# A nanobody against a bacterial cupin domain-containing protein

Target sequence: MTSAYMQYPTGLDFCPLLEGLERDHCQCPHWGYVIEGSIRVNYEDGTEEVVGAGEIYYWPSGHTVFVEEAVKMVEFSPHDQMSQVLAHVVGKL

Starting nanobody, numbered sequentially rather than by an antibody scheme: QVQLVESGGGLVQVGGSLRLSCVVSGSVYNLNYVGWYRQAPGKRREMVADIYGDLMLIYAGSVKGRFTISRDNAKKTSYLQMNNVKPEDTGVYYCRLIYGGDYWGQGTQVTVSS

The predicted pose of the binder on its target:
């Protein structure tokens, strides 16, 4: 497990950044807490949820995210899976 | 062609501060994707802080609130400000640049003493 603090701007869409991963979604599970802002997670089955400031989240494998309002957040993830996803995302930028 | 040279490491007391610098040379016109990583003896290299353009800023949870990554594109220099250092911050610190490839410096030693 690894922990990270992240800042993402309003409008950042991970959907195109995750293309090429298994089923074009992040398969790395995330546990976290949103300090400020809001972020929308979309699942492979078409359901979605929005996580806002002061809320704890769990995102199982098979998700994409979109930043609705610029976020500051803390997230815990399996180290090897997160490293692979981040490397993929950075390669799309 | 591209070279990264770290400096600013050394001995620092617990609770003290250091500022690390990474000067980038070669045909590099921006530092959009820069980071700092560290490795203690017998441990794997870990991310300390990453900037990915205007899109993502990421800190390891263990350094958030104590360390700050910054960059000066005009000087082609990345910085890591280390405040309130702890013994677990001891290690070799490497700067990283992504610019048409993945580039690493040779590292600078930081040793936190009581």
């Amino acid at each position: 497990m690894t922990s990270a603090y992240m800042q993402y701007p309003t409008g950042l869409d991970f959907c195109p950044l995750l293309e090429g991963l298994e089923r074009d979604h992040c398969q790395c599970p995330h546990w976290g807490y949103v300090i400020e802002g809001s972020i929308r997670v979309n699942y492979e089955d078409g359901t979605e949820e929005v996580v806002g400031a002061g809320e704890i989240y769990y995102w199982p494998s098979g998700h994409t995210v979109f930043v609705e309002e610029a976020v500051k957040m803390v997230e815990f993830s399996p180290h090897d899976q997160m490293s692979q996803v981040l490397a993929h995302v950075v390669g799309k930028l | 062609q591209v070279q990264l040279v770290e400096s600013g490491g050394g001995l620092v007391q617990v609770g003290g501060s250091l500022r690390l610098s990474c000067v980038v040379s070669g045909s590099v016109y921006n530092l959009n994707y820069v980071g700092w990583y560290r490795q203690a003896p017998g441990k794997r290299r870990e991310m300390v802080a990453d900037i990915y353009g205007d899109l993502m800023l990421i800190y390891a949870g263990s350094v958030k609130g104590r360390f700050t990554i910054s960059r000066d594109n005009a000087k082609k220099t990345s910085y890591l400000q280390m405040n309130n250092v702890k013994p677990e911050d001891t290690g070799v610190y490497y700067c990283r640049l992504i610019y048409g490839g993945d580039y690493w410096g040779q590292g600078t030693q930081v040793t936190v003493s009581s």

All structures and effects described here came from comparing computed models, and none was measured.

## The CDR2 loop

The first variant changed the binder's glycine 53 to methionine and leucine 55 to asparagine. Gly53 had no consistent contact, while Leu55 only grazed target Gln7, Tyr8, Pro9, Leu12 and Leu93. The predicted consequence for complex formation was a gain, and the variant became the incumbent.

Met53 packed against target Leu93, while Asn55 stayed at the margin, near Gln7 and Pro9. Binder Lys64 picked up target Val74, and binder Arg44 stopped packing on target His79. Added hydrophobic contact and a polar residue at an exposed position were both plausible benefits, but this variant could not separate them.

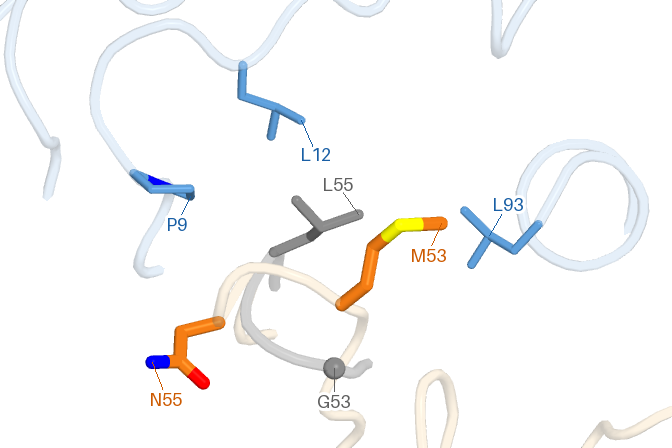
Glycine 53 to methionine and leucine 55 to asparagine near target Pro9, Leu12 and Leu93, with old side chains gray, new ones orange and target residues blue. These views use one predicted model apiece and draw its polar contacts as dashes; only those that persist from model to model count as bonds in the text.

Next came methionine 56 to valine, at a position that lay against target Tyr8, Leu12 and Phe14. The computed effect was favorable for binding, and the mutation was kept. Val56 held Tyr8 and Leu12 and exchanged Phe14 for Pro9. Binder Met53 reached target Leu12, although binder Tyr52 lost target Val90 and Lys64 lost Val74. A compact, branched side chain probably fitted this nonpolar patch with less loss of flexibility than methionine.

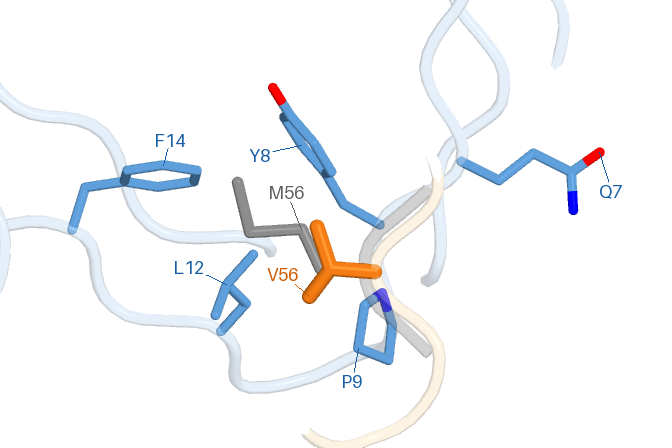
Methionine 56 to valine, with target Tyr8, Pro9, Leu12 and Phe14.

Tyrosine 52 to arginine replaced a binder ring that rested on target Leu93. In the prediction it appeared severely detrimental to binding, and the incumbent stayed. The variant could not be placed reliably on the target, so its contacts were unknown. Putting a charge against so hydrophobic a surface was the likely cost.

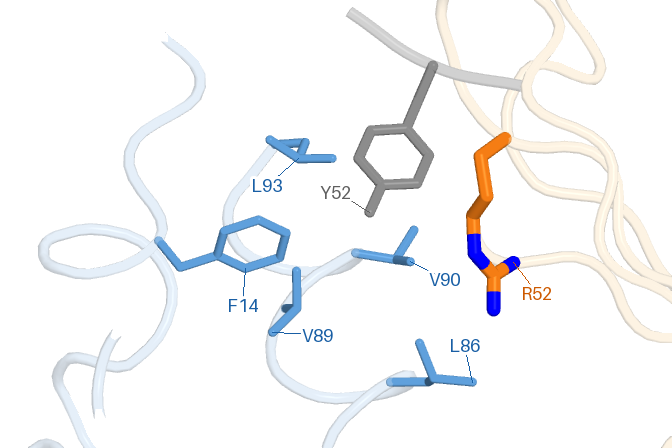
Tyrosine 52 to arginine, with target Phe14, Val89, Val90 and Leu93.

The same Leu93 contact was tested with tyrosine 52 to methionine. This sequence was predicted to bind more tightly and became the incumbent. Met52 still packed on target Leu93, its neighbor Met53 shifted from target Leu12 to Leu17, and binder Lys64 regained target Val74. A flexible, nonpolar chain may have let the loop settle better than the rigid ring did.

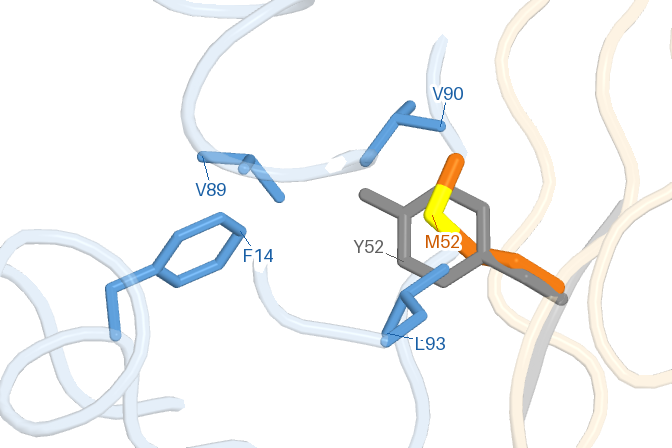
Tyrosine 52 to methionine, with target Phe14, Val89, Val90 and Leu93.

## The paired strands and the patch around target Leu93

One variant combined valine 56 to arginine with tyrosine 59 to isoleucine. Val56 sat against target Tyr8, Pro9 and Leu12, and Tyr59 both packed on target Tyr5 and shared a backbone hydrogen bond with it. Bearing these mutations, the binder was expected to bind far less strongly, and neither was kept. No dependable binding arrangement emerged. A long, charged residue in valine's nonpolar site was the more obvious suspect, though neither mutation was tested alone.

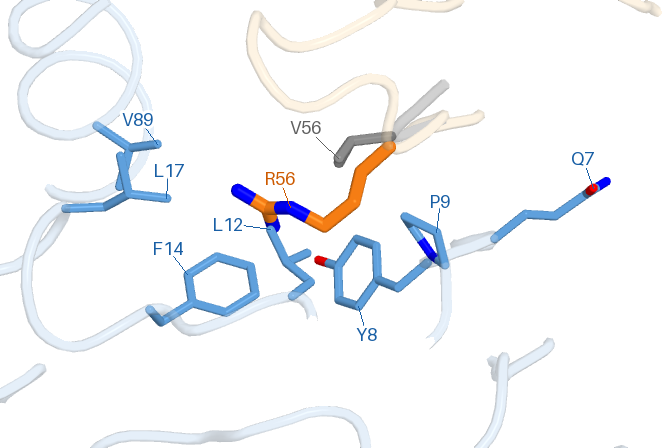
Valine 56 to arginine, overlaid on the incumbent's pose, with target Tyr8, Pro9, Leu12 and Phe14.

Methionine 52 to proline was paired with isoleucine 58 to valine. Met52 had contacted target Leu93, and Ile58 target Met6 and Tyr8. The modelled consequence was a large loss, and the pair was dropped. Both new residues only brushed the target. Binder Met53 lost Leu17 and Leu93 and Val56 lost Leu12, although Asn55 settled on Pro9. Shorter side chains probably left gaps, and proline may also have distorted the loop.

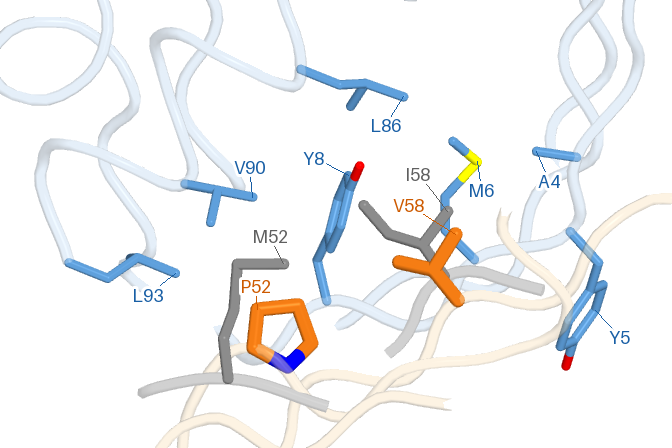
Methionine 52 to proline and isoleucine 58 to valine, with target Met6, Tyr8 and Leu93.

Tyrosine 33 to arginine, in CDR1, came with tyrosine 59 to leucine. Tyr33 had covered target Val90 and Leu93, while Tyr59 lay along target Tyr5. The predicted effect was strongly unfavorable, leaving the incumbent in place.

Leu59 preserved both the backbone bond and the packing. Arg33 hydrogen-bonded to the backbone of Val90 and Leu93 but packed only on Leu93. Binder Met53, Val56 and Lys64 lost target Leu17, Leu12 and Val74, respectively. The new hydrogen bonds may have been poor compensation for an aromatic ring, but the blame could not be assigned to one mutation.

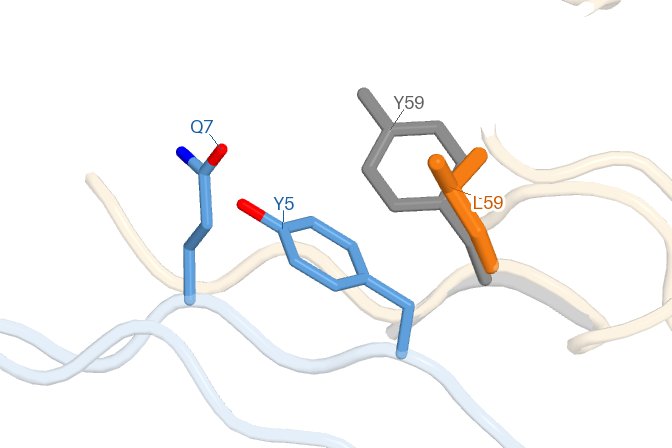
Tyrosine 59 to leucine, with target Tyr5 and Gln7.

Another variant changed aspartate 54 to arginine and leucine 57 to serine. Asp54 had scarcely reached target Pro9, whereas Leu57 packed on target Gln7 and bonded to its backbone. Together the mutations appeared highly detrimental to modelled binding and were discarded. Ser57 kept the backbone bond and traded packing for another hydrogen bond to Gln7, while Arg54 skimmed target Pro9 through Leu12. The binder again lost its packing on Leu17, Leu12 and Val74. Either the charge reversal in the loop or the small side chain on the strand could have been responsible.

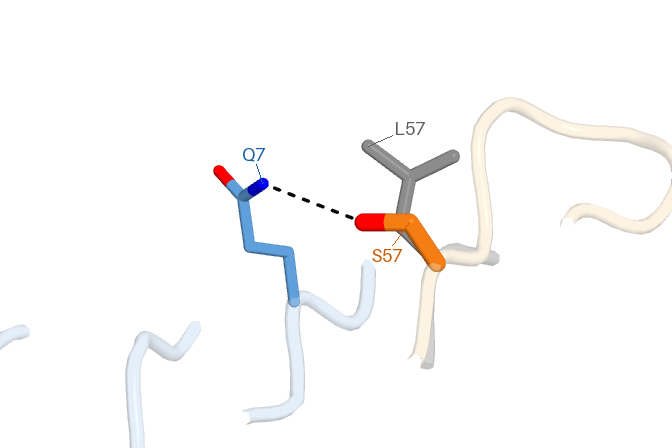
Leucine 57 to serine, with target Gln7.

Tyrosine 33 to tryptophan enlarged the binder ring lying on target Val90 and Leu93. The sequence was predicted to bind much more loosely and was not kept. Trp33 touched the same residues, yet binder Val56 lost target Leu12, Ile58 lost Tyr8 and Lys64 lost Val74. The bulkier ring may have nudged the rest of the binder out of position.

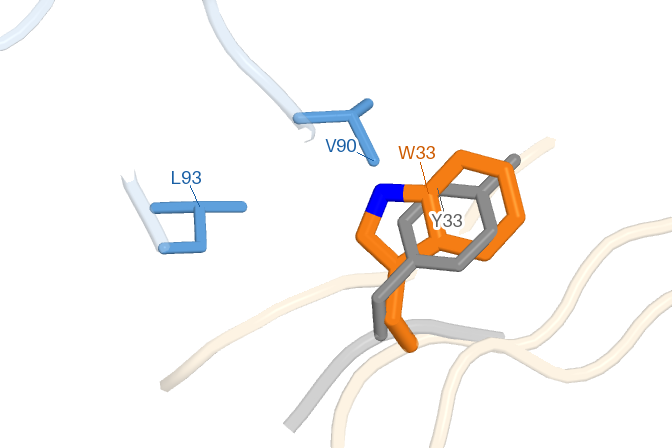
Tyrosine 33 to tryptophan, with target Val90 and Leu93.

## Side chains facing target Ala4 to Pro9

Leucine 57 to arginine revisited the binder residue paired with target Gln7. With this mutation the binder was expected to bind with about the same strength, so the incumbent stood. Arg57 retained both the backbone bond and the packing. The position was probably exposed enough for arginine's aliphatic stem to lie on Gln7 with its charge in solvent.

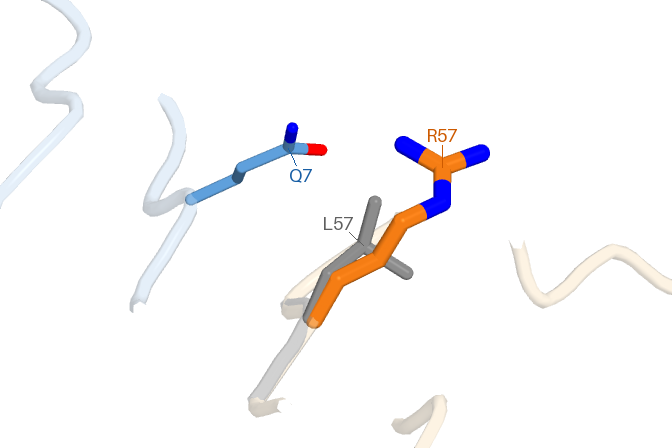
Leucine 57 to arginine, with target Gln7.

Isoleucine 58 to phenylalanine altered the binder's contact with target Met6 and Tyr8. It made no appreciable difference to predicted complex formation and was not adopted. Phe58 kept Met6, gave up Tyr8 and reached target Ala4, Met82 and Leu86. The site seemed to have room for a ring, with one set of hydrophobic contacts replacing another.

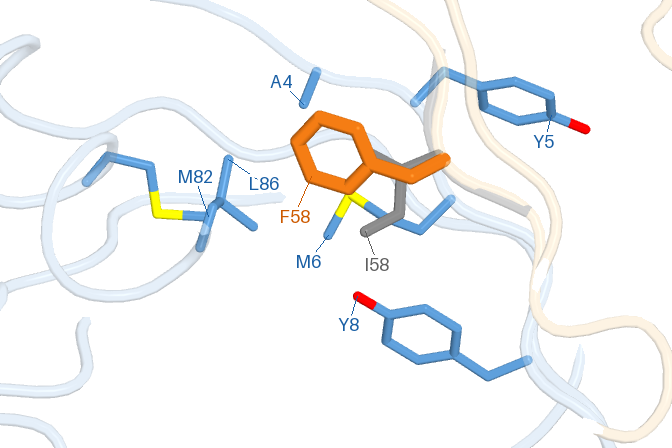
Isoleucine 58 to phenylalanine, with target Ala4, Met6, Tyr8, Met82 and Leu86.

Asparagine 55 to leucine restored the starting residue where the binder only lightly touched target Gln7 and Pro9. The computed effect was unfavorable, and Asn55 stayed. Leu55 was just as peripheral, but binder Ile58 lost target Tyr8 and Lys64 lost Val74. This reversal showed that asparagine helped the prediction in its own right. Direct contacts did not explain why, though asparagine readily adopts turn conformations and may have supported the loop's shape.

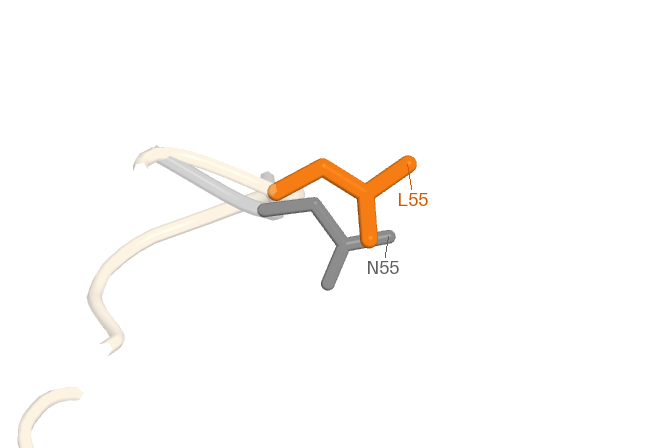
Asparagine 55 to leucine, with no target residue near enough to be drawn.

Isoleucine 58 to serine and tyrosine 59 to asparagine replaced the binder side chains on target Met6 and Tyr8, and on Tyr5, respectively. The pair appeared very detrimental in the models and was set aside. Asn59 maintained its backbone bond and packing with Tyr5, but Ser58 hardly reached the target. The interface shifted: binder Tyr33 moved from Leu93 to Leu86, Asn55 met Pro9, and Arg96 hydrogen-bonded to target Ser83, while the Leu17 and Leu12 contacts disappeared. Losing hydrophobic bulk at position 58 was a likely contributor, although it was not isolated.

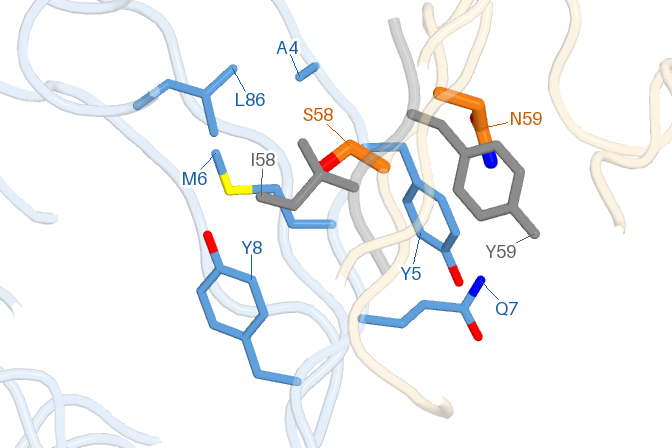
Isoleucine 58 to serine and tyrosine 59 to asparagine, with target Tyr5, Met6, Tyr8 and Leu86.

Leucine 57 to isoleucine made a smaller change to the binder side chain lying on target Gln7. The sequence was predicted to bind with essentially unchanged tightness, and leucine was retained. Ile57 kept the backbone bond but no longer packed on Gln7, suggesting that strand pairing mattered more here than side-chain contact.

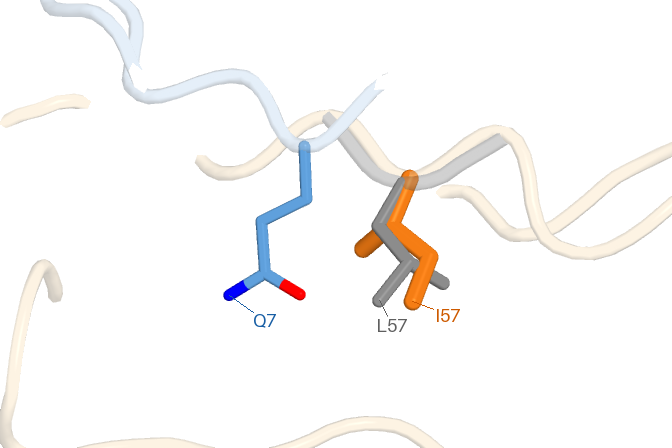
Leucine 57 to isoleucine, with target Gln7.

## Across the CDR1 and CDR2 contacts

Methionine 53 to leucine changed the binder residue bridging target Leu17 and Leu93. Bearing leucine, the binder was expected to bind about as strongly, and the incumbent remained. Leu53 packed on Leu93 without reaching Leu17, so the latter contact was probably dispensable.

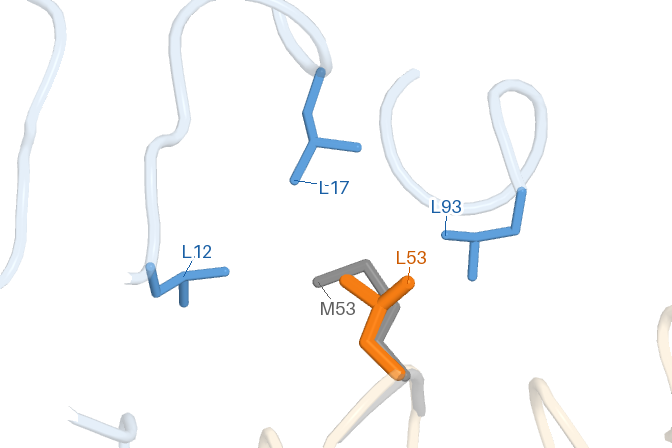
Methionine 53 to leucine, with target Leu12, Leu17 and Leu93.

Asparagine 55 to valine returned to the binder position at the edge of target Gln7 and Pro9. The predicted consequence was a large loss, and asparagine stayed. Val55 did pack on Pro9, but binder Met53, Val56 and Lys64 lost target Leu17, Leu12 and Val74. Branching next to the backbone suits many turns poorly, which could explain why valine cost more than leucine.

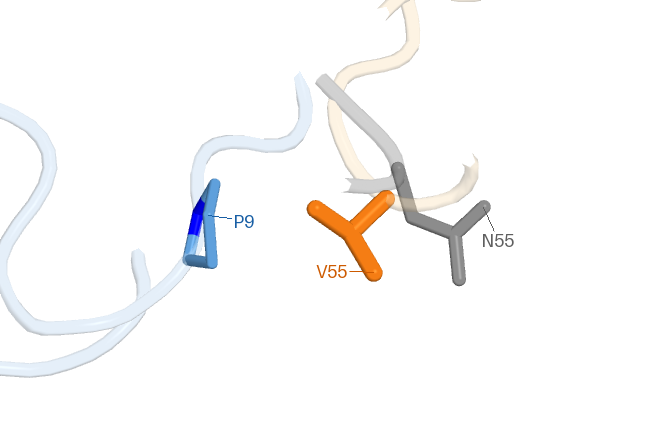
Asparagine 55 to valine, with target Pro9.

Valine 56 to alanine and tyrosine 59 to glycine trimmed the binder side chains facing target Tyr8, Pro9 and Leu12, and target Tyr5. The modelled effect was markedly unfavorable, and neither was carried forward. Ala56 reached only Tyr8, Gly59 kept only its backbone bond, and binder Lys64 lost target Val74. Reduced packing and a more flexible strand may both have contributed.

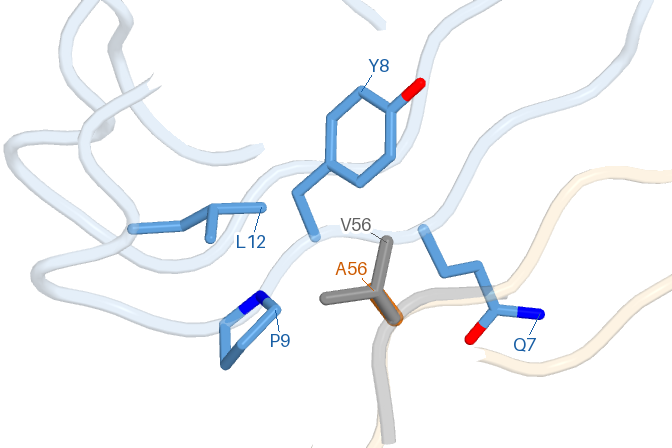
Valine 56 to alanine, with target Tyr8, Pro9 and Leu12.

Tyrosine 59 to methionine changed the binder's partner for target Tyr5 on its own. It appeared inconsequential for predicted binding, and tyrosine was kept. Met59 preserved the backbone bond without packing on Tyr5. Binder Arg44 gained a salt bridge with target Asp80, while Met53, Ile58 and Lys64 lost Leu17, Tyr8 and Val74. The ring therefore seemed nonessential, which cast more suspicion on the mutations that had accompanied earlier changes at position 59.

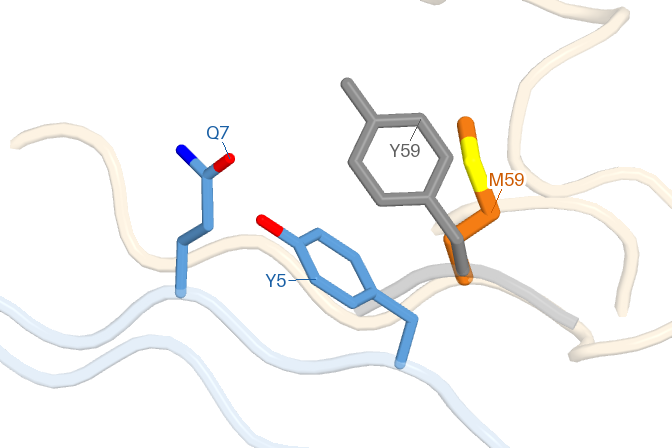
Tyrosine 59 to methionine, with target Tyr5 and Gln7.

Tyrosine 33 to methionine removed the binder ring from target Val90 and Leu93. The sequence was predicted to bind far more loosely and was not adopted. Met33 held only Leu93. Binder Asn55 gained Pro9, but Met53 lost Leu17 and Lys64 lost Val74. Taken with tryptophan and arginine, this suggested that the site needed tyrosine's particular size and shape.

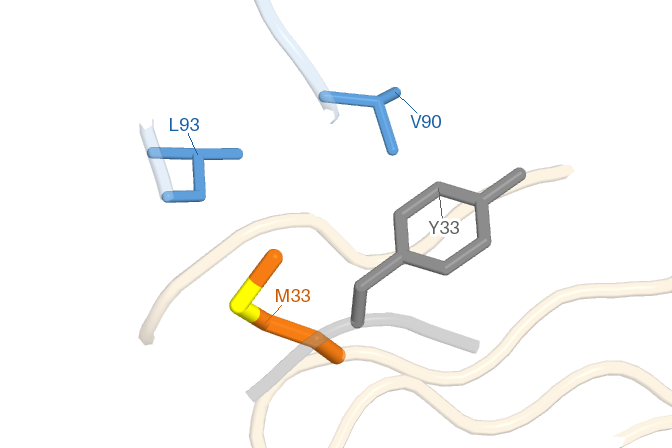
Tyrosine 33 to methionine, with target Val90 and Leu93.

## The interface as a whole

The best design carried four mutations: tyrosine 52 to methionine, glycine 53 to methionine, leucine 55 to asparagine and methionine 56 to valine. It was predicted to bind far better than the starting nanobody, with a confidently modelled interface.

Final sequence: QVQLVESGGGLVQVGGSLRLSCVVSGSVYNLNYVGWYRQAPGKRREMVADIMMDNVLIYAGSVKGRFTISRDNAKKTSYLQMNNVKPEDTGVYYCRLIYGGDYWGQGTQVTVSS

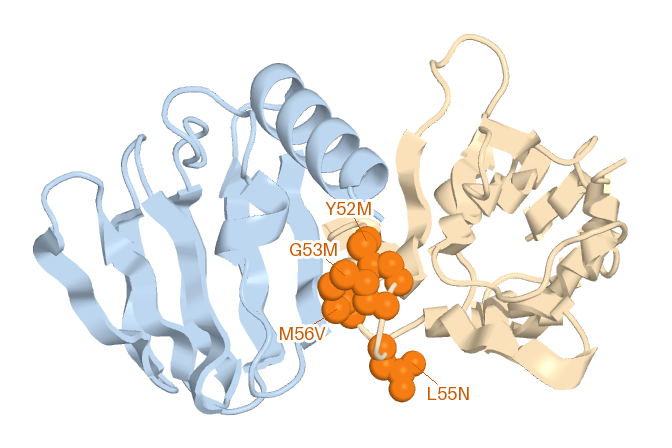
The final complex, with the target pale blue, the binder pale orange and the mutated side chains as orange spheres.

The predictions favored a binder that paired with the target's N-terminal strand, through backbone bonds from binder Leu57, Tyr59 and Gly61 to target Gln7, Tyr5 and Ser3. Side chains there had some latitude: position 57 accepted arginine or isoleucine, and position 59 accepted methionine. Position 58 did best with a sizeable hydrophobic residue, isoleucine or phenylalanine, against target Met6.

They also favored closely fitted nonpolar packing beside that strand. Binder Val56 covered target Tyr8, Pro9 and Leu12, and every modelled complex that lost its Leu12 contact was much poorer. Target Val90 and Leu93 were best served by tyrosine at 33, methionine at 52 and methionine or leucine at 53, with CDR3 Ile98 also on Val90. Position 55 preferred asparagine despite making little contact.

The predictions disfavored replacing Tyr33, placing arginine at 52 and putting leucine or valine at 55. Arginine or alanine at 56, small residues at 58, proline at 52 and arginine at 54 also warranted caution, although each was seen only alongside another mutation.